# Minibinder substitutions against a SWIM-type domain-containing protein

The target is a SWIM-type domain-containing protein from Candidatus Lokiarchaeota archaeon.

Target sequence: MSKSKLSQLFDLARKKGNLDNSVIKFLDNNFSSKSENIKEALDRGITKYIYKPSNKVLWTAMGTEKEYILYPQIFCSCLDFYKEVVINRNRYYCKHLLAQVISKGLDSYHTVELEDNEFKIRLEEMY

Starting binder sequence: MEELKKLMEKKFKSMKKFSPESFQRIAIEVIEEFGEDKMDEELTKAFYEDFRDFTAIYDEKAKKQ

Computed backbone of the complex, before any changes:
């Protein structure tokens, strides 16, 4: 049974504990995204919001001008996802989705707790 | 699979404005309404491919407006 490329990326990042050359090479060999752009997304920040008391989770990536909504392995609200993944079909994942996987592997994401009654308002602010 | 596809068709059919933001809003609404926790690997792949197909159709319409 083979693991997905995303699962392999997670495992490699977790094993290495940092964004070293082997993680970079894996990115370059297996995904149509420049590792430089993924490093930038990691530097800007990946955030896990936990809404209490439901424990609903929402992931985000900080962009240049706004915060993008992430559904891990599924969707990102960034323009790169729209243009390159949806319209042009050049790749299956934008840099933010890949950065989220790496951030989980490295345990380098930010965690913020909010109340459930803020969820809808916060979600609409990120559109 | 059929529940997800019908939901996507409903959302795209009712879309009035063709923009990256309206397509992205539809994607978020579908994921939230269907349930992110229900999206296993097979459903995620199907969503991904169907989303691309629907969006490509509406992008062609947007170029004519």
């Amino acid at each position: 049974m083979s693991k997905s490329k995303l699962s392999q990326l997670f495992d490699l990042a977790r094993k290495k504990g940092n964004l070293d050359n082997s993680v970079i090479k894996f990115l370059d060999n297996n995904f149509s995204s420049k590792s430089e752009n993924i490093k930038e997304a990691l530097d800007r920040g990946i955030t896990k919001y936990i809404y209490k008391p439901s424990n609903k989770v929402l992931w985000t990536a900080m962009g240049t001008e706004k915060e993008y909504i992430l559904y891990p392995q599924i969707f990102c609200s960034c323009l790169d996802f729209y243009k390159e993944v949806v319209i042009n079909r050049n790749r299956y994942y934008c840099k933010h989705l890949l950065a989220q996987v790496i951030s989980k592997g490295l345990d380098s994401y930010h965690t913020v707790e909010l109340e459930d009654n803020e969820f809808k308002i916060r979600l609409e602010e990120m559109y | 699979m059929e529940e997800l596809k019908k939901l996507m068709e409903k959302k795209f059919k009712s879309m009035k404005k063709f923009s990256p933001e309206s397509f992205q809003r539809i994607a978020i609404e579908v994921i939230e309404e269907f349930g992110e926790d229900k999206m296993d690997e097979e459903l995620t792949k199907a969503f991904y491919e169907d989303f691309r197909d629907f969006t490509a159709i509406y992008d062609e319409k947007a170029k004519k407006q």

All structures and binding outcomes here are computed predictions, not measurements.

## 1. Ile28Asn

Predicted binding falls after Ile28Asn, so the starting design remains the current lead. In the binder's second helix, Ile28 rests against target Tyr71, Phe75, Leu123 and Tyr127. Asparagine hydrogen-bonds to Tyr127 but gives up Phe75 and Leu123, suggesting that the polar bond cannot repay the lost hydrophobic packing.

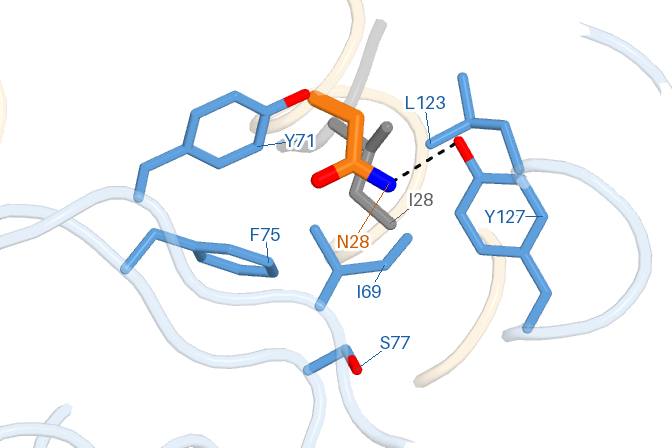
Ile28Asn, with the old side chain gray, the new one orange and target residues, including Tyr71, Phe75, Leu123 and Tyr127, blue. Throughout, dashed lines are the polar contacts of just the one model drawn; the text follows the consensus of the predictions, so the two can differ.

## 2. Phe23Leu/Ile28Trp

The computed verdict on Phe23Leu/Ile28Trp is greatly reduced binding. Binder Phe23 originally touches target Tyr82, but the variant cannot be placed reliably, so its contacts are unknown. Tryptophan may overfill the space that Ile28 occupies, although either substitution could be responsible.

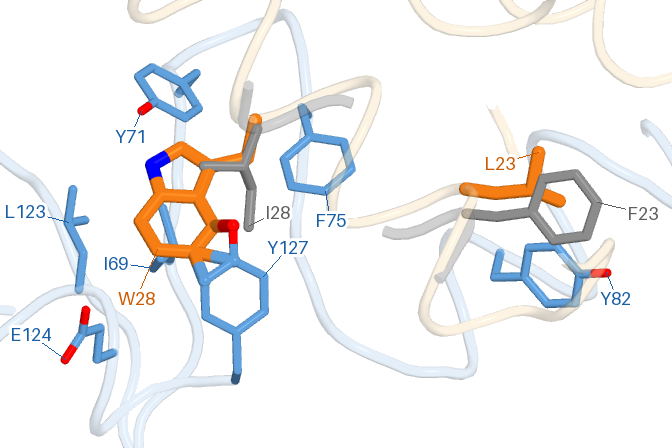
Phe23Leu/Ile28Trp, with target Tyr71, Phe75, Tyr82 and Tyr127.

## 3. Phe23Val/Gln24Thr

Phe23Val/Gln24Thr is modelled as a much improved binder and becomes the current lead. In helix 2, valine retains contact with target Tyr82. Threonine stays against target Phe75 and Ser77 but lacks glutamine's hydrogen bonds to the Ser77 and Cys78 backbone. Compact side chains may seat the helix better, though the contacts alone do not explain the gain.

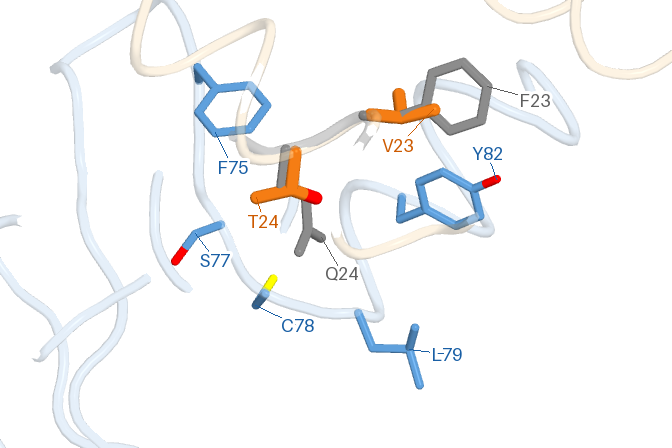
Phe23Val/Gln24Thr, with target Phe75, Ser77, Cys78 and Tyr82.

## 4. Arg25Lys/Asp53Glu

Set against the current lead, Arg25Lys/Asp53Glu is predicted to bind about equally well and is not kept. Lysine, like arginine, lies against target Tyr127. In helix 3, glutamate only grazes target Arg89, where aspartate forms a salt bridge, so that bridge appears dispensable here.

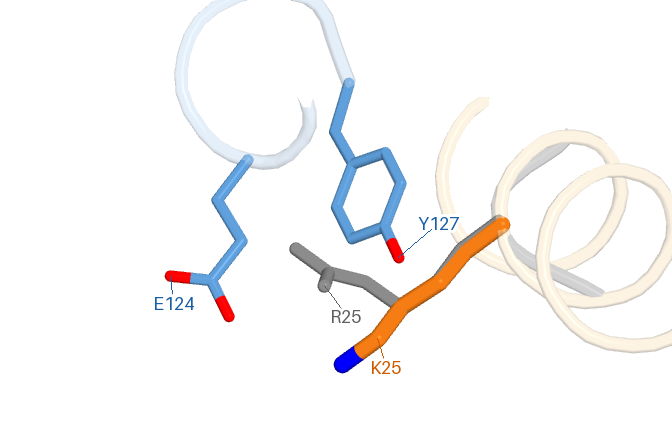
Arg25Lys, with target Glu124 and Tyr127.

## 5. Thr55Gln

Thr55Gln is expected to lower affinity and is dropped. The longer side chain in helix 3 trades target Val86 for Ile87. Binder Phe18 joins the interface, but Ile28 loses target Tyr71, while Ile31 and Phe51 lose target Phe75. Disturbed packing around these rings probably outweighs the additions.

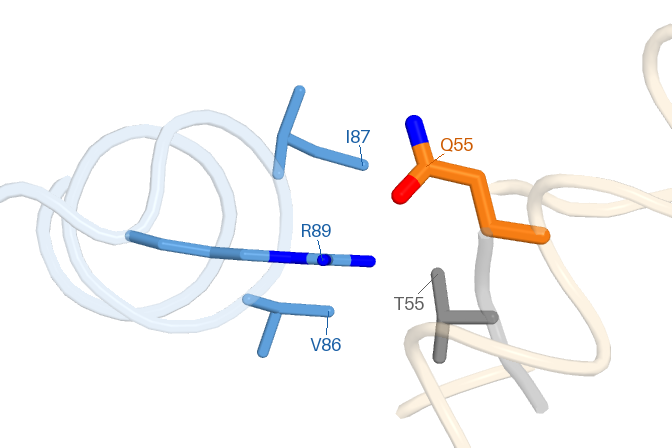
Thr55Gln, with target Val86, Ile87 and Arg89.

## 6. Arg25Met/Glu32Asp

Arg25Met/Glu32Asp severely compromises predicted affinity and is discarded. Methionine preserves contact with target Tyr127. Binder Glu32, in helix 2, forms a salt bridge with target Lys56, hydrogen-bonds to target Tyr71 and touches nearby Phe119 and Leu123. Aspartate holds none of these. Its charge is the same, so shorter reach is the likely problem, though it is not tested alone.

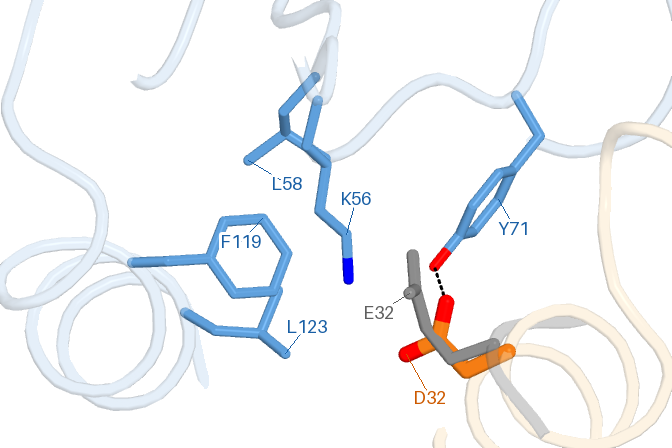
Glu32Asp, with target Lys56, Tyr71, Phe119 and Leu123.

## 7. Ser22Arg/Arg52Glu

Modelled binding moves downward after Ser22Arg/Arg52Glu, and the current lead stands. Binder position 22 has no stable target contact before or after. In helix 3, Arg52 hydrogen-bonds to the backbone of target Val85 and Arg91, despite the nearby positive charge of target Arg89. Glutamate pairs with that charge but loses the backbone bonds, which may be worth more.

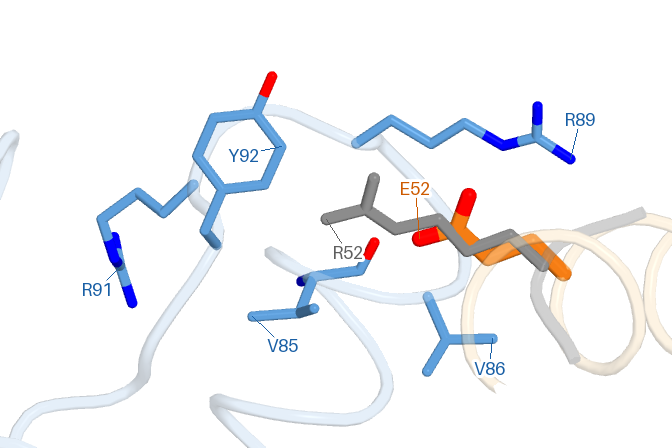
Arg52Glu, with target Val85, Arg89 and Arg91.

## 8. Glu36Ser/Arg52Glu

The prediction for Glu36Ser/Arg52Glu is sharply reduced binding, and the pair is set aside. Binder loop residue 36 leaves target Tyr71 to hydrogen-bond with the backbone of target Val57. Glu52 lacks arginine's backbone bonds and now rests on target Tyr92, whose backbone bond to binder Tyr48 disappears. The binder shifts as a whole, perhaps because separate anchors change together.

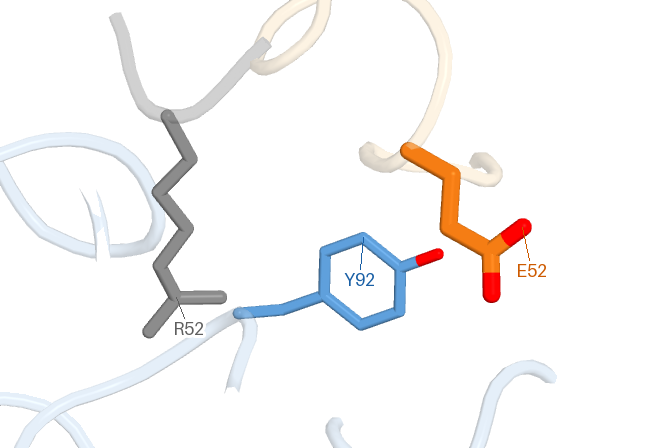
Arg52Glu, with target Tyr92 and the old binder superimposed on the new pose.

## 9. Ala27Asn/Met39Tyr

Ala27Asn/Met39Tyr is computed to be a strongly impaired binder and is not retained. Position 27 in helix 2 still meets target Phe75, and loop position 39 still meets target Ile74. However, binder Glu32 loses target Phe119, Phe47 loses target Ile74, and Tyr48 loses its bond to target Tyr92. The added bulk may displace surrounding side chains.

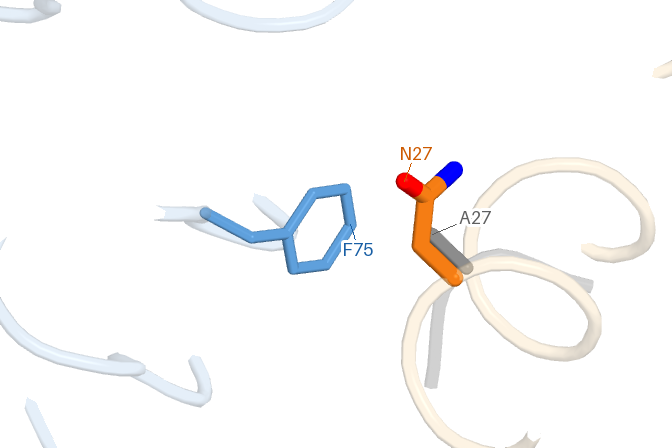
Ala27Asn, with target Phe75.

## 10. Ile31Thr

Compared with the current lead, Ile31Thr is a far weaker predicted binder and is dropped. From helix 2, isoleucine spans target Tyr71, Ile74 and Phe75, whereas the smaller, more polar threonine reaches only Tyr71. This single substitution suggests that hydrophobic coverage of the target's strands is central to the interface.

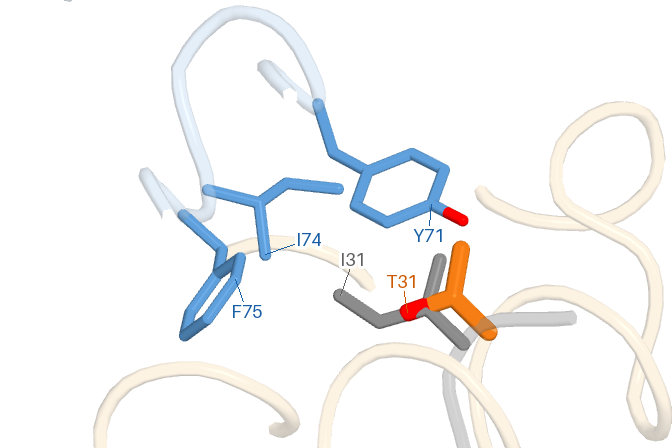
Ile31Thr, with target Tyr71, Ile74 and Phe75.

## 11. Glu21Asp/Ala27Tyr

Glu21Asp/Ala27Tyr is expected to lower affinity greatly, leaving the current lead in place. Neither acid at binder position 21 steadily engages the target. Tyrosine keeps alanine's contact with target Phe75, and binder Thr55 gains target Tyr82, but Ile31 loses target Ile74. Crowding at position 27 is again a plausible cause.

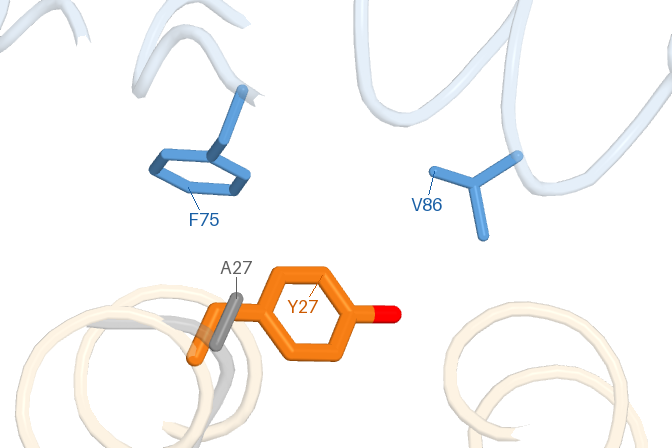
Ala27Tyr, with target Phe75 and Val86.

## 12. Pro20Tyr/Ala27Phe

Pro20Tyr/Ala27Phe weakens modelled affinity and is not kept. In helix 2, Tyr20 retains proline's contact with target Tyr82 and adds hydrogen bonds to the backbone of target Ser77 and Leu79. Phe27 extends beyond target Phe75 to Ile74 and Phe81. Yet binder Phe51 loses target Phe75, so the new contacts may come at the expense of a better existing fit.

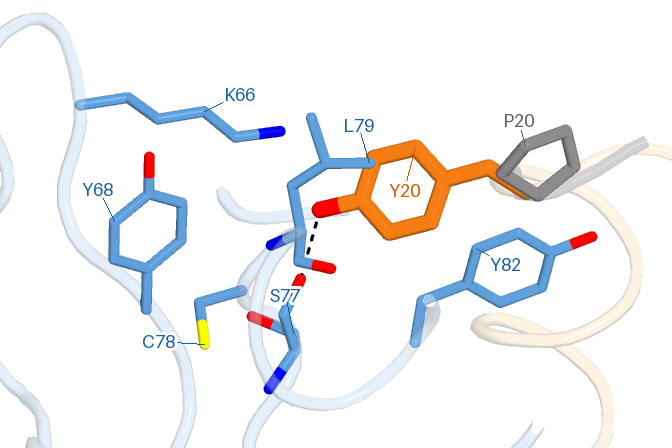
Pro20Tyr, with target Ser77, Cys78, Leu79 and Tyr82.

## 13. Ala27Gly

Predicted binding moves upward after Ala27Gly, making this variant the current lead. Without alanine's methyl group, position 27 scarcely reaches target Phe75, and binder Phe47 now settles against that ring. Glycine usually costs helix stability, but here the freed space seems to allow better packing, consistent with the poorer results for variants carrying larger residues.

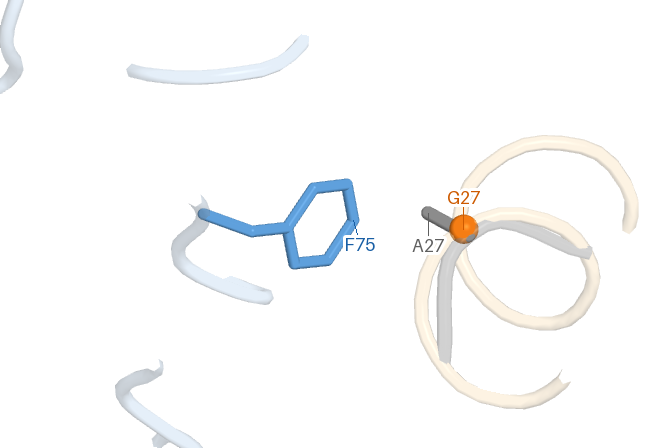
Ala27Gly, with target Phe75.

## 14. Arg25Ile/Asp59Lys

The computed verdict on Arg25Ile/Asp59Lys is improved binding, and both substitutions are carried forward. Isoleucine takes arginine's place against target Tyr127 and may offer the ring a better nonpolar surface. In helix 3, Lys59 just brushes target Ile87, while Asp59 has no stable contact. Their separate contributions are unresolved.

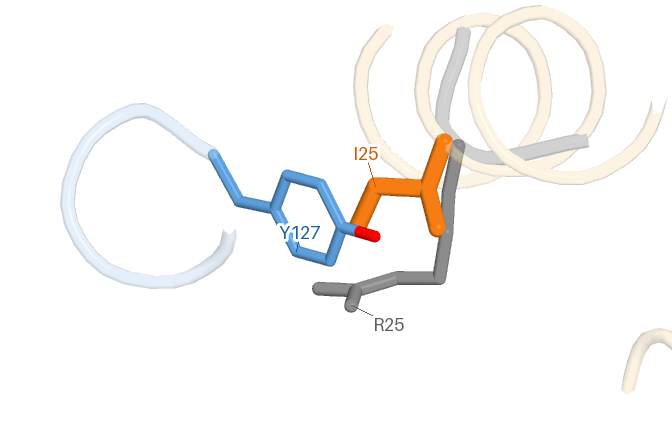
Arg25Ile, with target Tyr127.

## 15. Tyr48Leu

Tyr48Leu is modelled as an improved binder and becomes the current lead. In helix 3, tyrosine lies against target Ile74 and Phe81 and hydrogen-bonds to the Ile74 and Tyr92 backbone. Leucine instead nestles against target Val85 and Tyr92. This hydrophobic fit apparently more than compensates for the lost bonds.

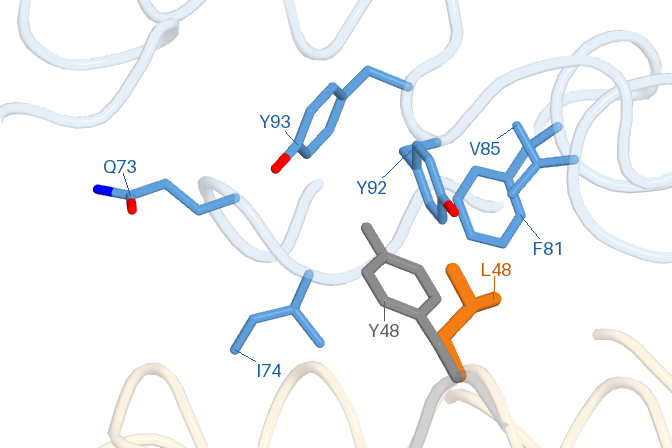
Tyr48Leu, with target Ile74, Phe81, Val85 and Tyr92.

## 16. Glu36Tyr/Phe51Leu

Glu36Tyr/Phe51Leu is predicted to be roughly equivalent to the current lead and is not adopted. Tyr36 keeps target Tyr71, adds Pro72 and Ile74, and hydrogen-bonds to the Pro72 backbone. Leu51 preserves phenylalanine's contacts with target Phe75 and Val86. The substitutions may each be neutral or may offset one another.

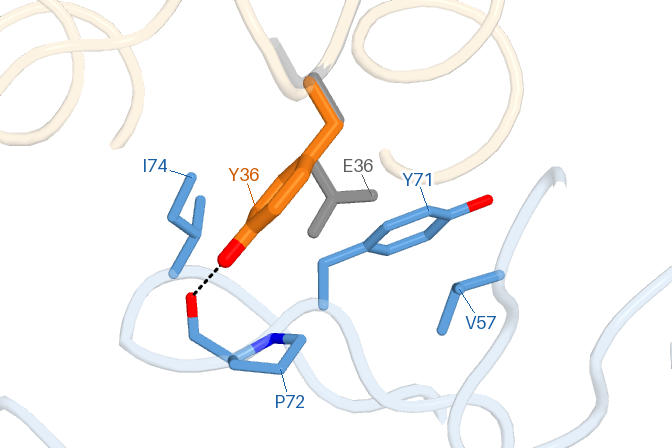
Glu36Tyr, with target Tyr71, Pro72 and Ile74.

## The final design and the target's preferences

The best design comes from trial 15. It carries Phe23Val/Gln24Thr/Arg25Ile/Ala27Gly/Tyr48Leu/Asp59Lys and is predicted to bind far better than the start.

Final sequence: MEELKKLMEKKFKSMKKFSPESVTIIGIEVIEEFGEDKMDEELTKAFLEDFRDFTAIYKEKAKKQ

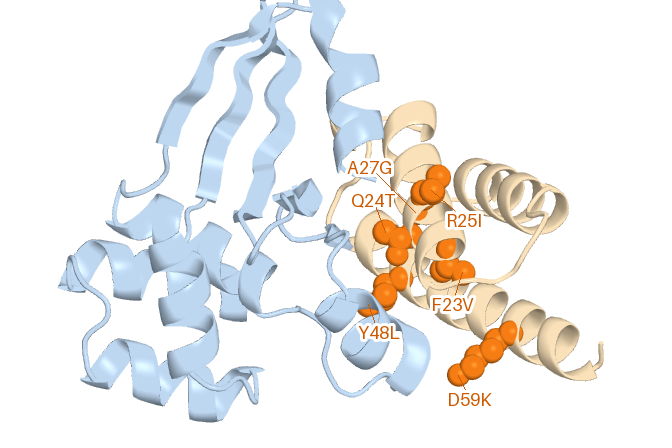
The final complex, with the target pale blue, the binder pale orange and side chains that differ from the start as orange spheres.

The predictions favor a closely fitting hydrophobic face over target Tyr71, Ile74 and Phe75, supplied by binder Ile28, Ile31, Phe47 and a nonpolar residue at 51, with glycine leaving room at 27. Around this center they favor compact Val23, Thr24 and Thr55, and aliphatic Ile25 and Leu48, although the choices at 23, 24 and 25 rest on paired substitutions.

The preferred polar anchors appear to need length: binder Glu32 reaches target Lys56 and Tyr71, and binder Arg52 reaches the target backbone. The predictions disfavor polar residues at 28 and 31 and glutamine at 55, along with variants that enlarge 27, shorten 32 or reverse the charge at 52.